# Substitutions in a nanobody against a STAS/SEC14 domain-containing protein

The target was a STAS/SEC14 domain-containing protein from Flavobacteriaceae.

Target sequence, possibly a single domain of the protein: MPFHTYWEKEGIKWEFFGHVTSEEIGQANALFFNDPRSETSKYQIVHTLRTKSVEWKPVKMVDITFQDVAASLSGLQLKIAYIANQEEIRKKIEKYIEMSRHLNSNWQFRGFTDEIDARKWVNSNATD

Starting nanobody, numbered sequentially along the chain: EVQLVESGGGVVQPGGSLRLSCAASGFTISTYNMYWYRQAAGIERELIAAILPGGHTLYVDSVKGRFTISRDNSENTMYLQMNSLRAEDTGLYYCARNKNPGRLYPIESDSLSWGQGTLVTVSS

Computed backbone of the complex, before any changes:
Amino acid sequence: MPFHTYWEKEGIKWEFFGHVTSEEIGQANALFFNDPRSETSKYQIVHTLRTKSVEWKPVKMVDITFQDVAASLSGLQLKIAYIANQEEIRKKIEKYIEMSRHLNSNWQFRGFTDEIDARKWVNSNATD
Amino acid sequence: EVQLVESGGGVVQPGGSLRLSCAASGFTISTYNMYWYRQAAGIERELIAAILPGGHTLYVDSVKGRFTISRDNSENTMYLQMNSLRAEDTGLYYCARNKNPGRLYPIESDSLSWGQGTLVTVSS
Repeated sequence: MPFHTYWEKEGIKWEFFGHVTSEEIGQANALFFNDPRSETSKYQIVHTLRTKSVEWKPVKMVDITFQDVAASLSGLQLKIAYIANQEEIRKKIEKYIEMSRHLNSNWQFRGFTDEIDARKWVNSNATD
Repeated sequence: EVQLVESGGGVVQPGGSLRLSCAASGFTISTYNMYWYRQAAGIERELIAAILPGGHTLYVDSVKGRFTISRDNSENTMYLQMNSLRAEDTGLYYCARNKNPGRLYPIESDSLSWGQGTLVTVSS
């Protein structure tokens, strides 16, 4: 299993391991949106500290991004915290964020190097 | 049975216009995320536009400002108005819907129902 899923009272956390494909990112995304708990979620925490690589397929990532933007425009409000320490992975996260903002997502996105800071941010009332 | 039938493709000069139709049966289009994809020879289908149940529209940069997605709920039909067509717009155009109404699901090829496509050729 390339990731573990942890449902929380007001959000979700994924921990990704090893070599992660765009299809597996899509599967994690589907797991969230297919669960009724997503409708009351306030955050997603994406933990990548044990990830070795991410396979970026542009066509697949556009599909994921459109689905996320559709959720944003339909009223779901999320803070998305990325926990990443590898430059290659950070660049791919930034590319996804840029696509999302270009499509007018109103979600908030922020990168961190540790989970403690990520959790302080997702529980804060301040916007970034 | 869910069916999607694309029509309106044809041969057009660069700078020309076409309007594609996606006639839907077996479901109500206003309750689903609806999509247009295109496929040029030798490459994967690419998403180009979406219309959501609330009427919001989304476009990729390569078509933004030139293409307009819309729907007519009384005819259960979605449209793609394509203006200022370019050679690189040549391809097979498909409409698609997500498989589950009212929920936001990822757009995976296995998660969509597809039409058979309509061919657009932009050439001098």

All structures and binding outcomes described here were predicted computationally, and none was measured in an experiment.

## CDR3 and the CDR2 strand

The first step made Y105V in the binder's CDR3, where the tyrosine had rested against target N34. The modelled interface improved, and this variant became the incumbent, the design on which further substitutions were made. V105 only grazed target Q67, so its contacts did not explain the gain.

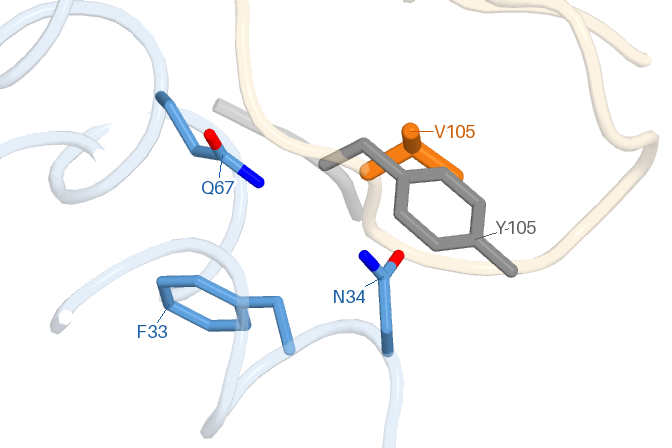
Y105V beside target F33, N34 and Q67, with the old side chain in gray, the new one in orange and target residues in blue. These views use one predicted model apiece and draw its polar contacts as dashes; the text goes by what most predictions agree on, which may be fewer bonds.

Step 2 introduced L58F in CDR2, replacing a leucine that lay against target F66 and V69. The variant was predicted to bind far worse and was discarded. It could not be placed reliably on the target. Phenylalanine is also hydrophobic, so the likely problem was shape: a broad, rigid ring may fit this helical surface less well than leucine.

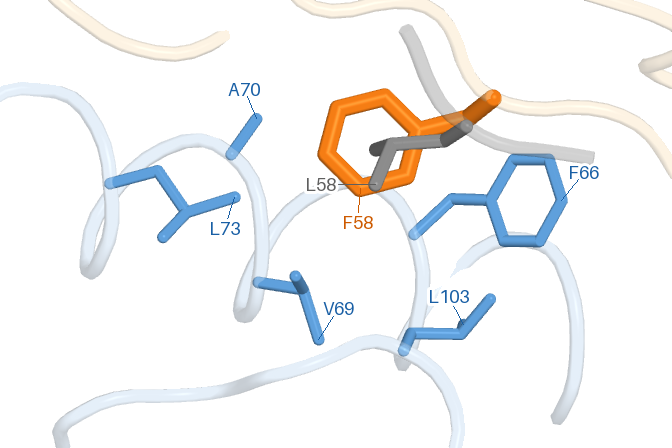
L58F with target F66, V69, A70, L73 and L103.

In step 3, I107L altered a CDR3 residue that packed against target Q67 and also formed a backbone hydrogen bond to it. The modelled interface deteriorated, and I107 was retained. L107 touched target G26, I64 and Q67, but the hydrogen bond was gone, as was the contact between binder A50 and target F66. Moving the side-chain branch may have shifted how the binder sat on the helix.

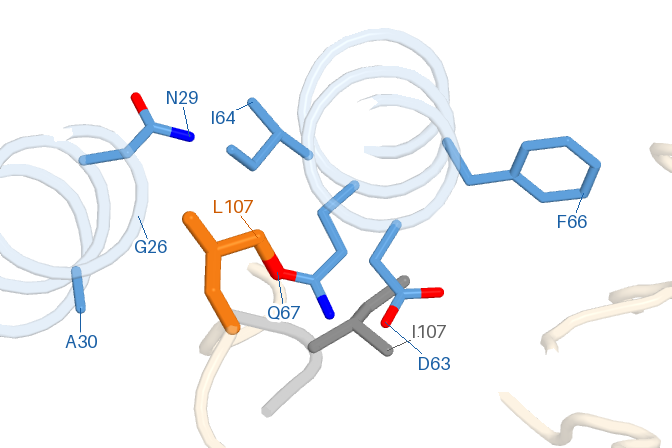
I107L among target residues including G26, I64, F66 and Q67.

Step 4 placed tryptophan at the CDR2 site where leucine met target F66 and V69 (L58W). The substitution was predicted to be severely damaging and was not kept. No dependable bound structure emerged. Together with L58F, this suggested that the site accommodated large aromatic rings poorly.

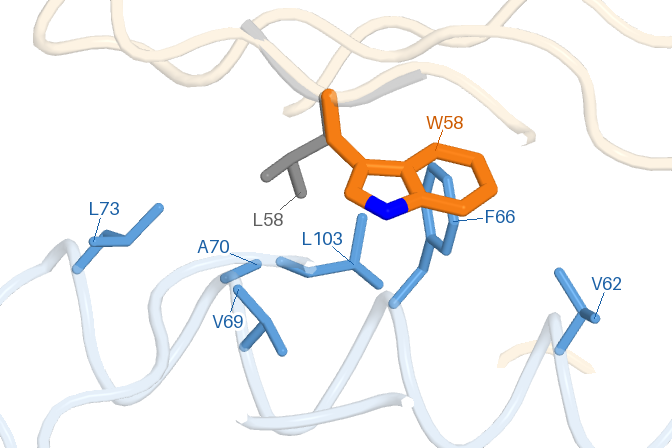
L58W superimposed on the earlier design's pose, near target V62, F66, V69 and L73.

Step 5 combined L58N/R103K. Binder L58 had covered target F66 and V69, while R103 in CDR3 only brushed target F33, P36 and E39. The pair was expected to reduce affinity sharply, and the incumbent stood. The complex was too uncertain to assign contacts. A polar amide would plausibly be a poor partner for the hydrophobic patch under binder position 58, although its effect could not be separated from that of the lysine.

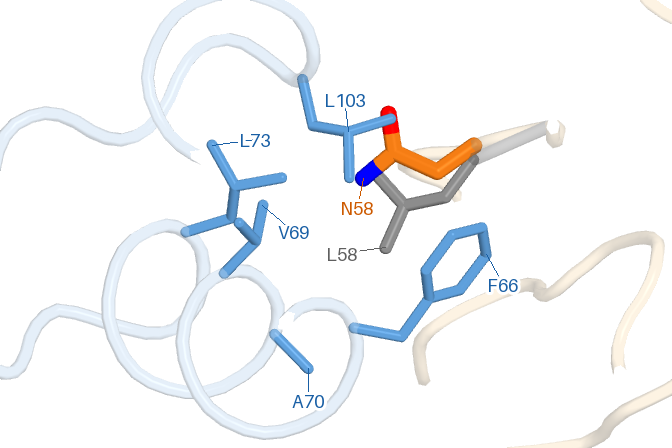
L58N overlaid on the earlier design's pose, with target F66, V69, A70, L73 and L103.

Step 6 changed the same arginine alone, with R103S shortening the side chain that had skimmed target F33, P36 and E39. This design was predicted to bind worse, so R103 stayed. S103 made no consistent contact with the target. Even a loosely placed arginine may have contributed through its reach and its attraction to the negative charge of target E39.

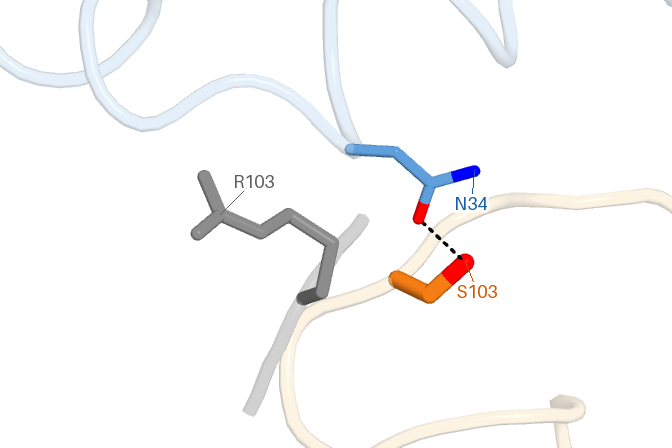
R103S near target N34, with the previous binder superimposed on the new pose.

## CDR2 and the target helix from F66 to L73

Step 7 made L52Q, exchanging a CDR2 leucine that sat against target A70 and L73. The modelled interface deteriorated greatly, and the substitution was dropped. The variant had no trustworthy binding orientation. Alanine and leucine side chains offer no hydrogen-bonding partners, so burying a glutamine against them would probably cost hydration with little in return.

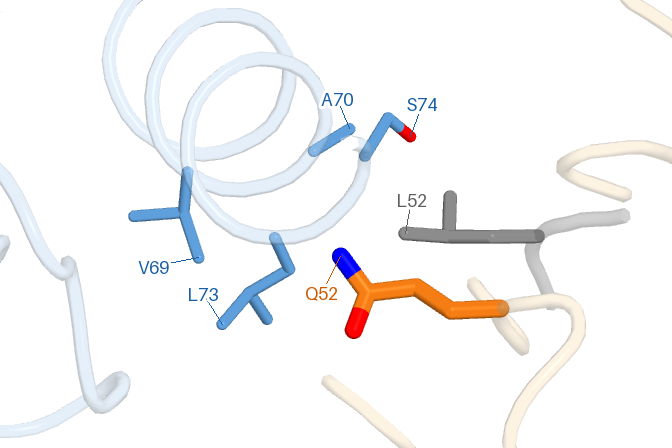
L52Q facing target V69, A70, L73 and S74.

Step 8 introduced two aromatic residues, H56W/R103F. H56 in CDR2 had contacted target L73, and binder R103 had lightly touched target F33, P36 and E39. The variant was predicted to bind much worse and was set aside. Its placement was unreliable, leaving no contacts to interpret. Crowding by the tryptophan and loss of the arginine's charge were both possible causes.

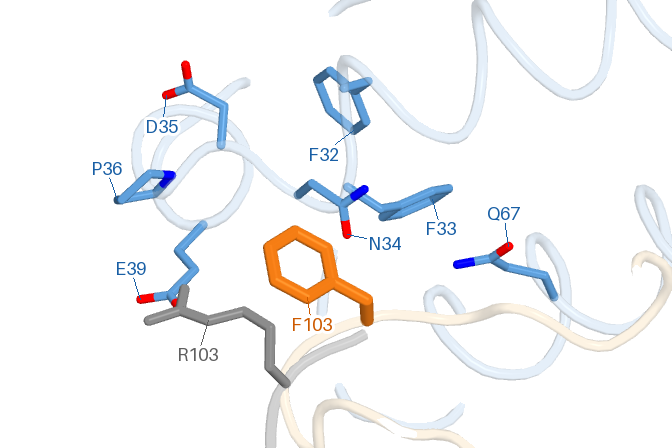
R103F laid over the earlier design's pose, near target residues including F33, P36 and E39.

In step 9, A50M lengthened a small CDR2 side chain that touched target F66. The substitution was predicted to be advantageous and entered the incumbent. M50 kept that contact and also reached target A70. Its flexible, nonpolar chain probably filled space along the helix that alanine had left empty.

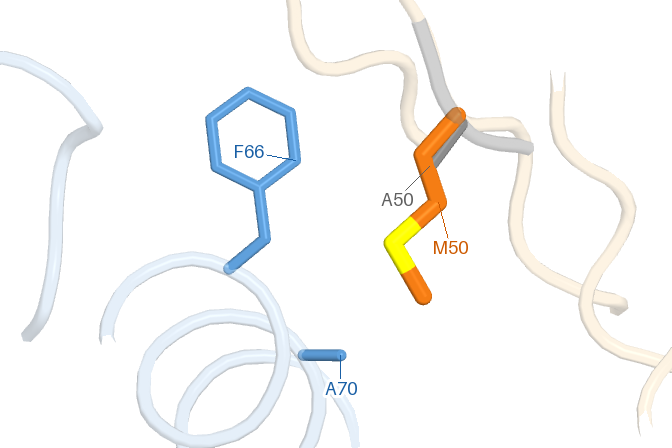
A50M against target F66 and A70.

Step 10 tested L58M, at a point when the leucine contacted target F66, V69, L73 and L103. The change was predicted to be tolerated, without a clear benefit, and L58 was kept. M58 still met target F66 and V69, but exchanged the other contacts for target A70. Set beside phenylalanine and tryptophan, this result suggested a preference for a nonaromatic hydrophobic side chain of about leucine's size.

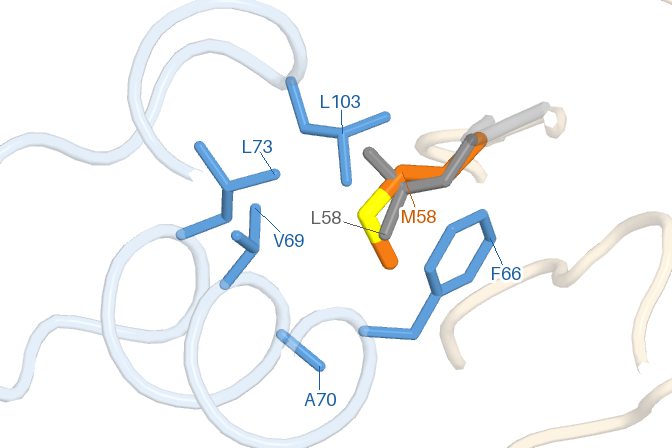
L58M alongside target F66, V69, A70, L73 and L103.

## The CDR3 loop and accompanying CDR2 positions

Step 11 made V105Y/P106Y in CDR3. The backbone of V105 was by then hydrogen-bonded to target Q67, and P106 lay against target A30, F33 and N34. Predicted binding was essentially unchanged, and neither substitution was adopted. Y105 contacted target F33 and N34, while Y106 met target G26, A30 and I64. However, the hydrogen bond disappeared, and binder H56, L104 and I107 lost their packing against target L73, F33 and D63, respectively. The gains and losses may have cancelled.

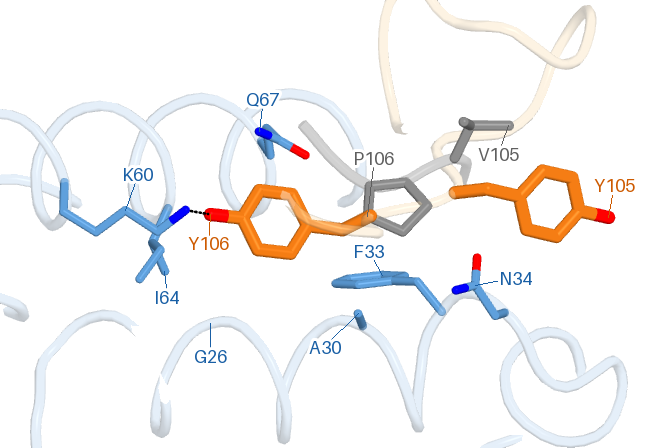
V105Y/P106Y with target residues including G26, A30, F33, N34 and I64.

Step 12 paired H56V/I107F. Binder H56 had rested on target L73, and I107 on target D63, F66 and Q67. The modelled interface held about level, leaving the incumbent in place. V56 scarcely reached target L73, and F107 packed only against target D63. Binder R103 gained a contact with target P36, while V105 lost its hydrogen bond to target Q67. These mostly sparser contacts did not account for the neutral outcome.

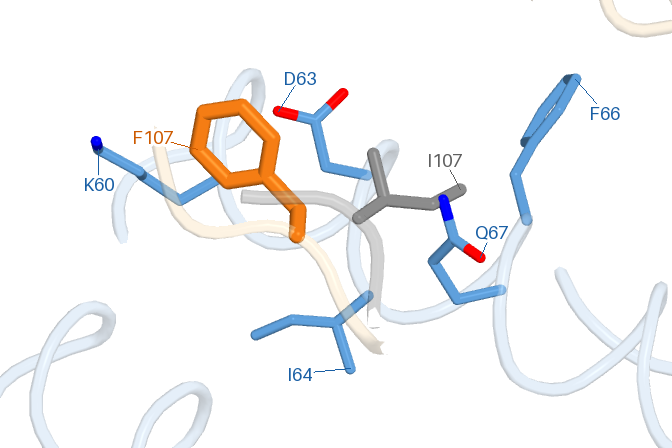
I107F near target K60, D63, I64, F66 and Q67.

Step 13 put two methionines into CDR3, P106M/E108M. The proline had covered target A30, F33 and N34, whereas the glutamate made only glancing contact with target G26 and A30. The pair was expected to leave affinity about the same and was not carried forward. M106 packed only against target N34, and M108 grazed target G26, K60 and I64. This part of the loop appeared fairly permissive of side-chain changes.

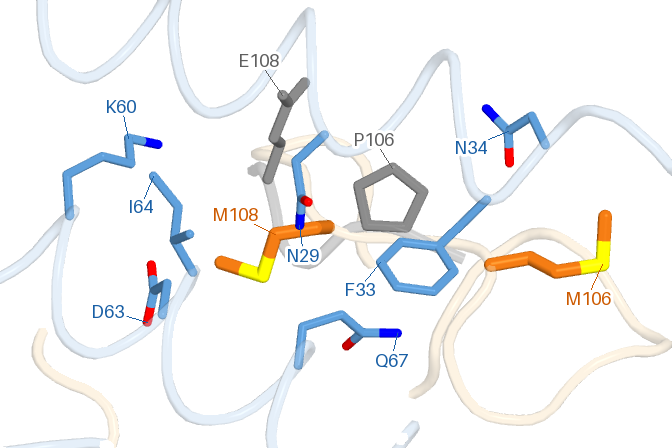
P106M/E108M near target F33, N34, K60 and I64, with the previous binder overlaid on the new pose.

Step 14 introduced L104Y/V105P. Binder L104 had contacted target F33, E39 and A71, and V105 had provided the backbone hydrogen bond to target Q67. The variant was predicted to bind better and became the incumbent. Y104 kept the leucine's partners and extended to target S74 and L76, while binder R103 settled against target E39. P105 only brushed target Q67. The longer aromatic side chain may have filled the site more completely, and proline may have stiffened the loop, but this step did not distinguish their contributions.

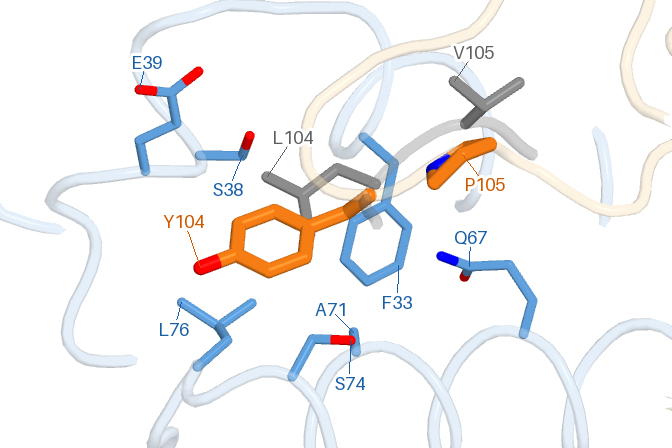
L104Y/V105P with target residues including F33, E39, Q67, A71, S74 and L76.

Step 15 made L58Y/Y104I. Binder L58 had lain against target F66, V69, L73 and L103, and Y104 against target F33, E39, A71, S74 and L76. The combination was predicted to be highly damaging and was rejected. Y58 retained its predecessor's contacts except target L103, whereas I104 reached only target F33 and A71. A new backbone hydrogen bond from binder P105 to target Q67 did not compensate. Either the ring at position 58 or the reduced coverage at position 104 could have been responsible, or both.

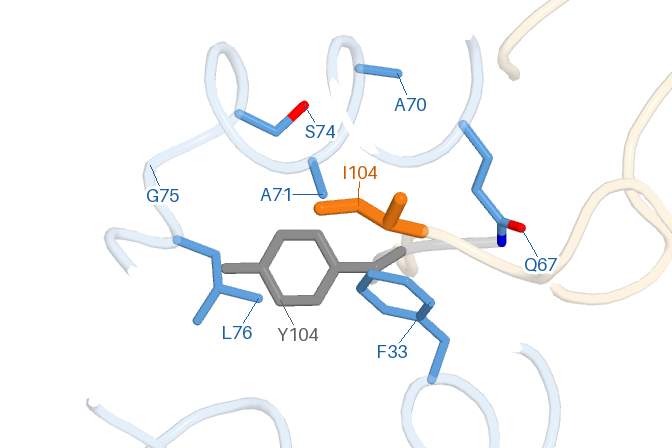
Y104I among target residues including F33, A71, S74 and L76.

## CDR1 and CDR3 around target Q67 and A71

Step 16 tested N33W in CDR1, where the asparagine had no persistent contact with the target. The substitution was predicted to be tolerated but gave no clear advantage, so the incumbent was unchanged. W33 lay across target Q67, A70 and A71. Binder L58 also reached target A70, and the backbone of P105 formed a hydrogen bond to target Q67. It was unclear why these added contacts brought no gain.

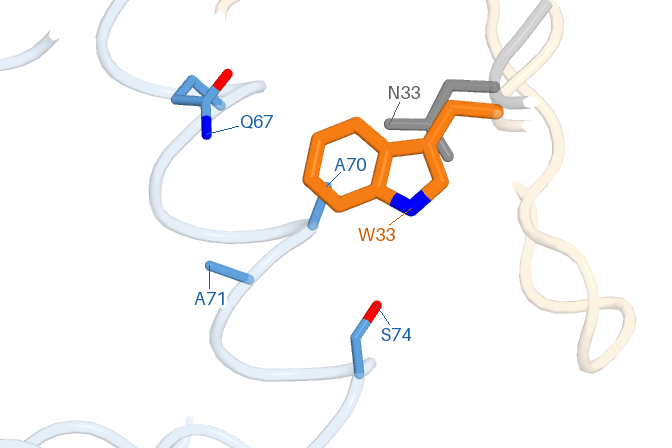
N33W beside target Q67, A70, A71 and S74.

Step 17 combined that substitution with one in CDR3, as N33W/E108Y. Binder N33 had no lasting partner on the target, and E108 only skimmed target G26, Q27 and A30. The pair was expected to enhance affinity, and both substitutions joined the incumbent. W33 again covered target Q67, A70 and A71, and Y108 packed against target A30. Binder Y37 gained packing against target D63 and P106 against target F33, while Y104 formed a backbone hydrogen bond to target Q67. Binder I107 lost its contact with target F66.

Comparison with step 16 showed that E108Y made the difference when W33 was present, perhaps because a ring suited the nonpolar target A30 better than a carboxylate did. E108Y was not tested alone, so it may have depended on the tryptophan.

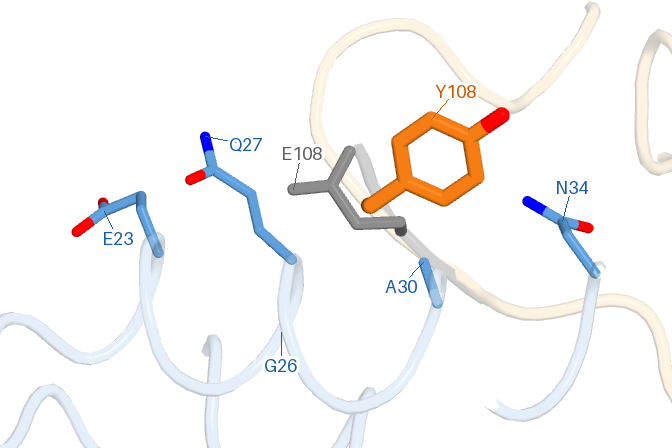
E108Y with target E23, G26, Q27, A30 and N34.

Step 18 made Y104L, restoring the original CDR3 residue. The tyrosine had contacted target F33, E39, A71, S74 and L76, with its backbone bonded to target Q67. The modelled interface deteriorated markedly, and Y104 was retained. L104 kept most of those partners but lost target S74 and the hydrogen bond. In addition, binder W33 no longer packed against target Q67 and A71, nor Y37 against target D63. This single substitution isolated the importance of tyrosine in this background and suggested that it helped seat other parts of the binder.

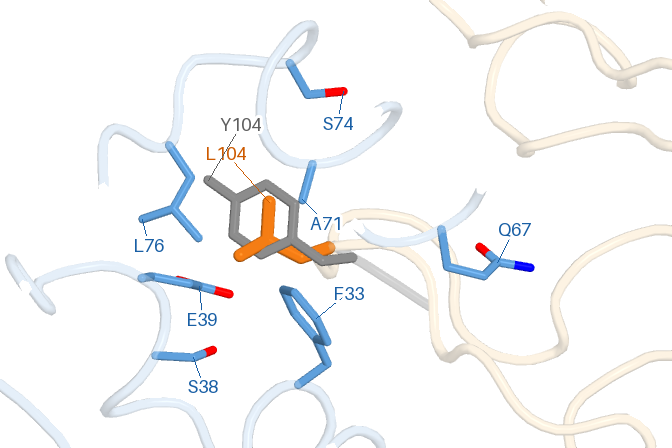
Y104L near target residues including F33, E39, Q67, A71, S74 and L76.

## The interface as a whole

The best design overall was the one from step 17. It differed from the starting nanobody by N33W/A50M/L104Y/Y105P/E108Y and was predicted to bind far better, with a confidently modelled interface.

Final sequence: EVQLVESGGGVVQPGGSLRLSCAASGFTISTYWMYWYRQAAGIERELIAMILPGGHTLYVDSVKGRFTISRDNSENTMYLQMNSLRAEDTGLYYCARNKNPGRYPPIYSDSLSWGQGTLVTVSS

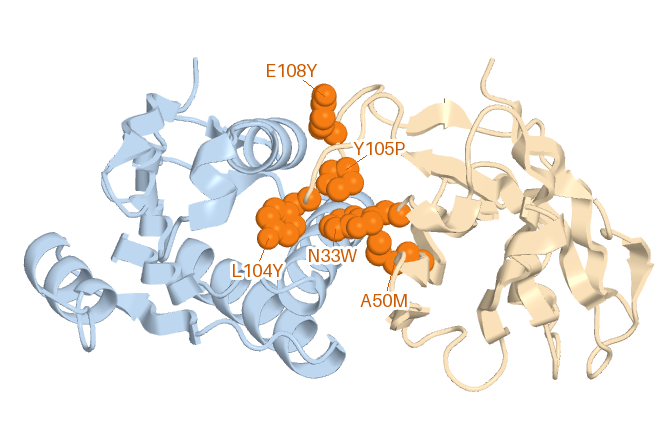
The final complex, with the target in pale blue, the binder in pale orange and the side chains that differ from the start as orange spheres.

The predictions favored a hydrophobic, largely aliphatic CDR2 surface against target F66, V69, A70 and L73. This meant methionine at binder position 50, leucine at 52, and leucine or methionine at 58. Framework residues that were never varied bordered this patch: binder L47 and V60 contacted target F66, while Y37 and D61 formed hydrogen bonds to target D63 and H102, respectively.

In CDR3, the clearest preference was for tyrosine at position 104, spanning target F33, E39, A71, S74 and L76. Arginine was preferred to serine at binder position 103, and isoleucine to leucine at 107, while positions 105 and 106 accepted several side chains in the combinations tried. Aromatic residues at binder positions 33 and 108 were favored as a pair, the first covering target Q67, A70 and A71 and the second target A30.

The predictions argued against large rings at binder position 58, a polar amide at 52 and possibly at 58, and a smaller aliphatic residue in place of Y104. They also gave no support to adding contacts for their own sake, since I107L and N33W alone each reached more of the target without improving predicted binding.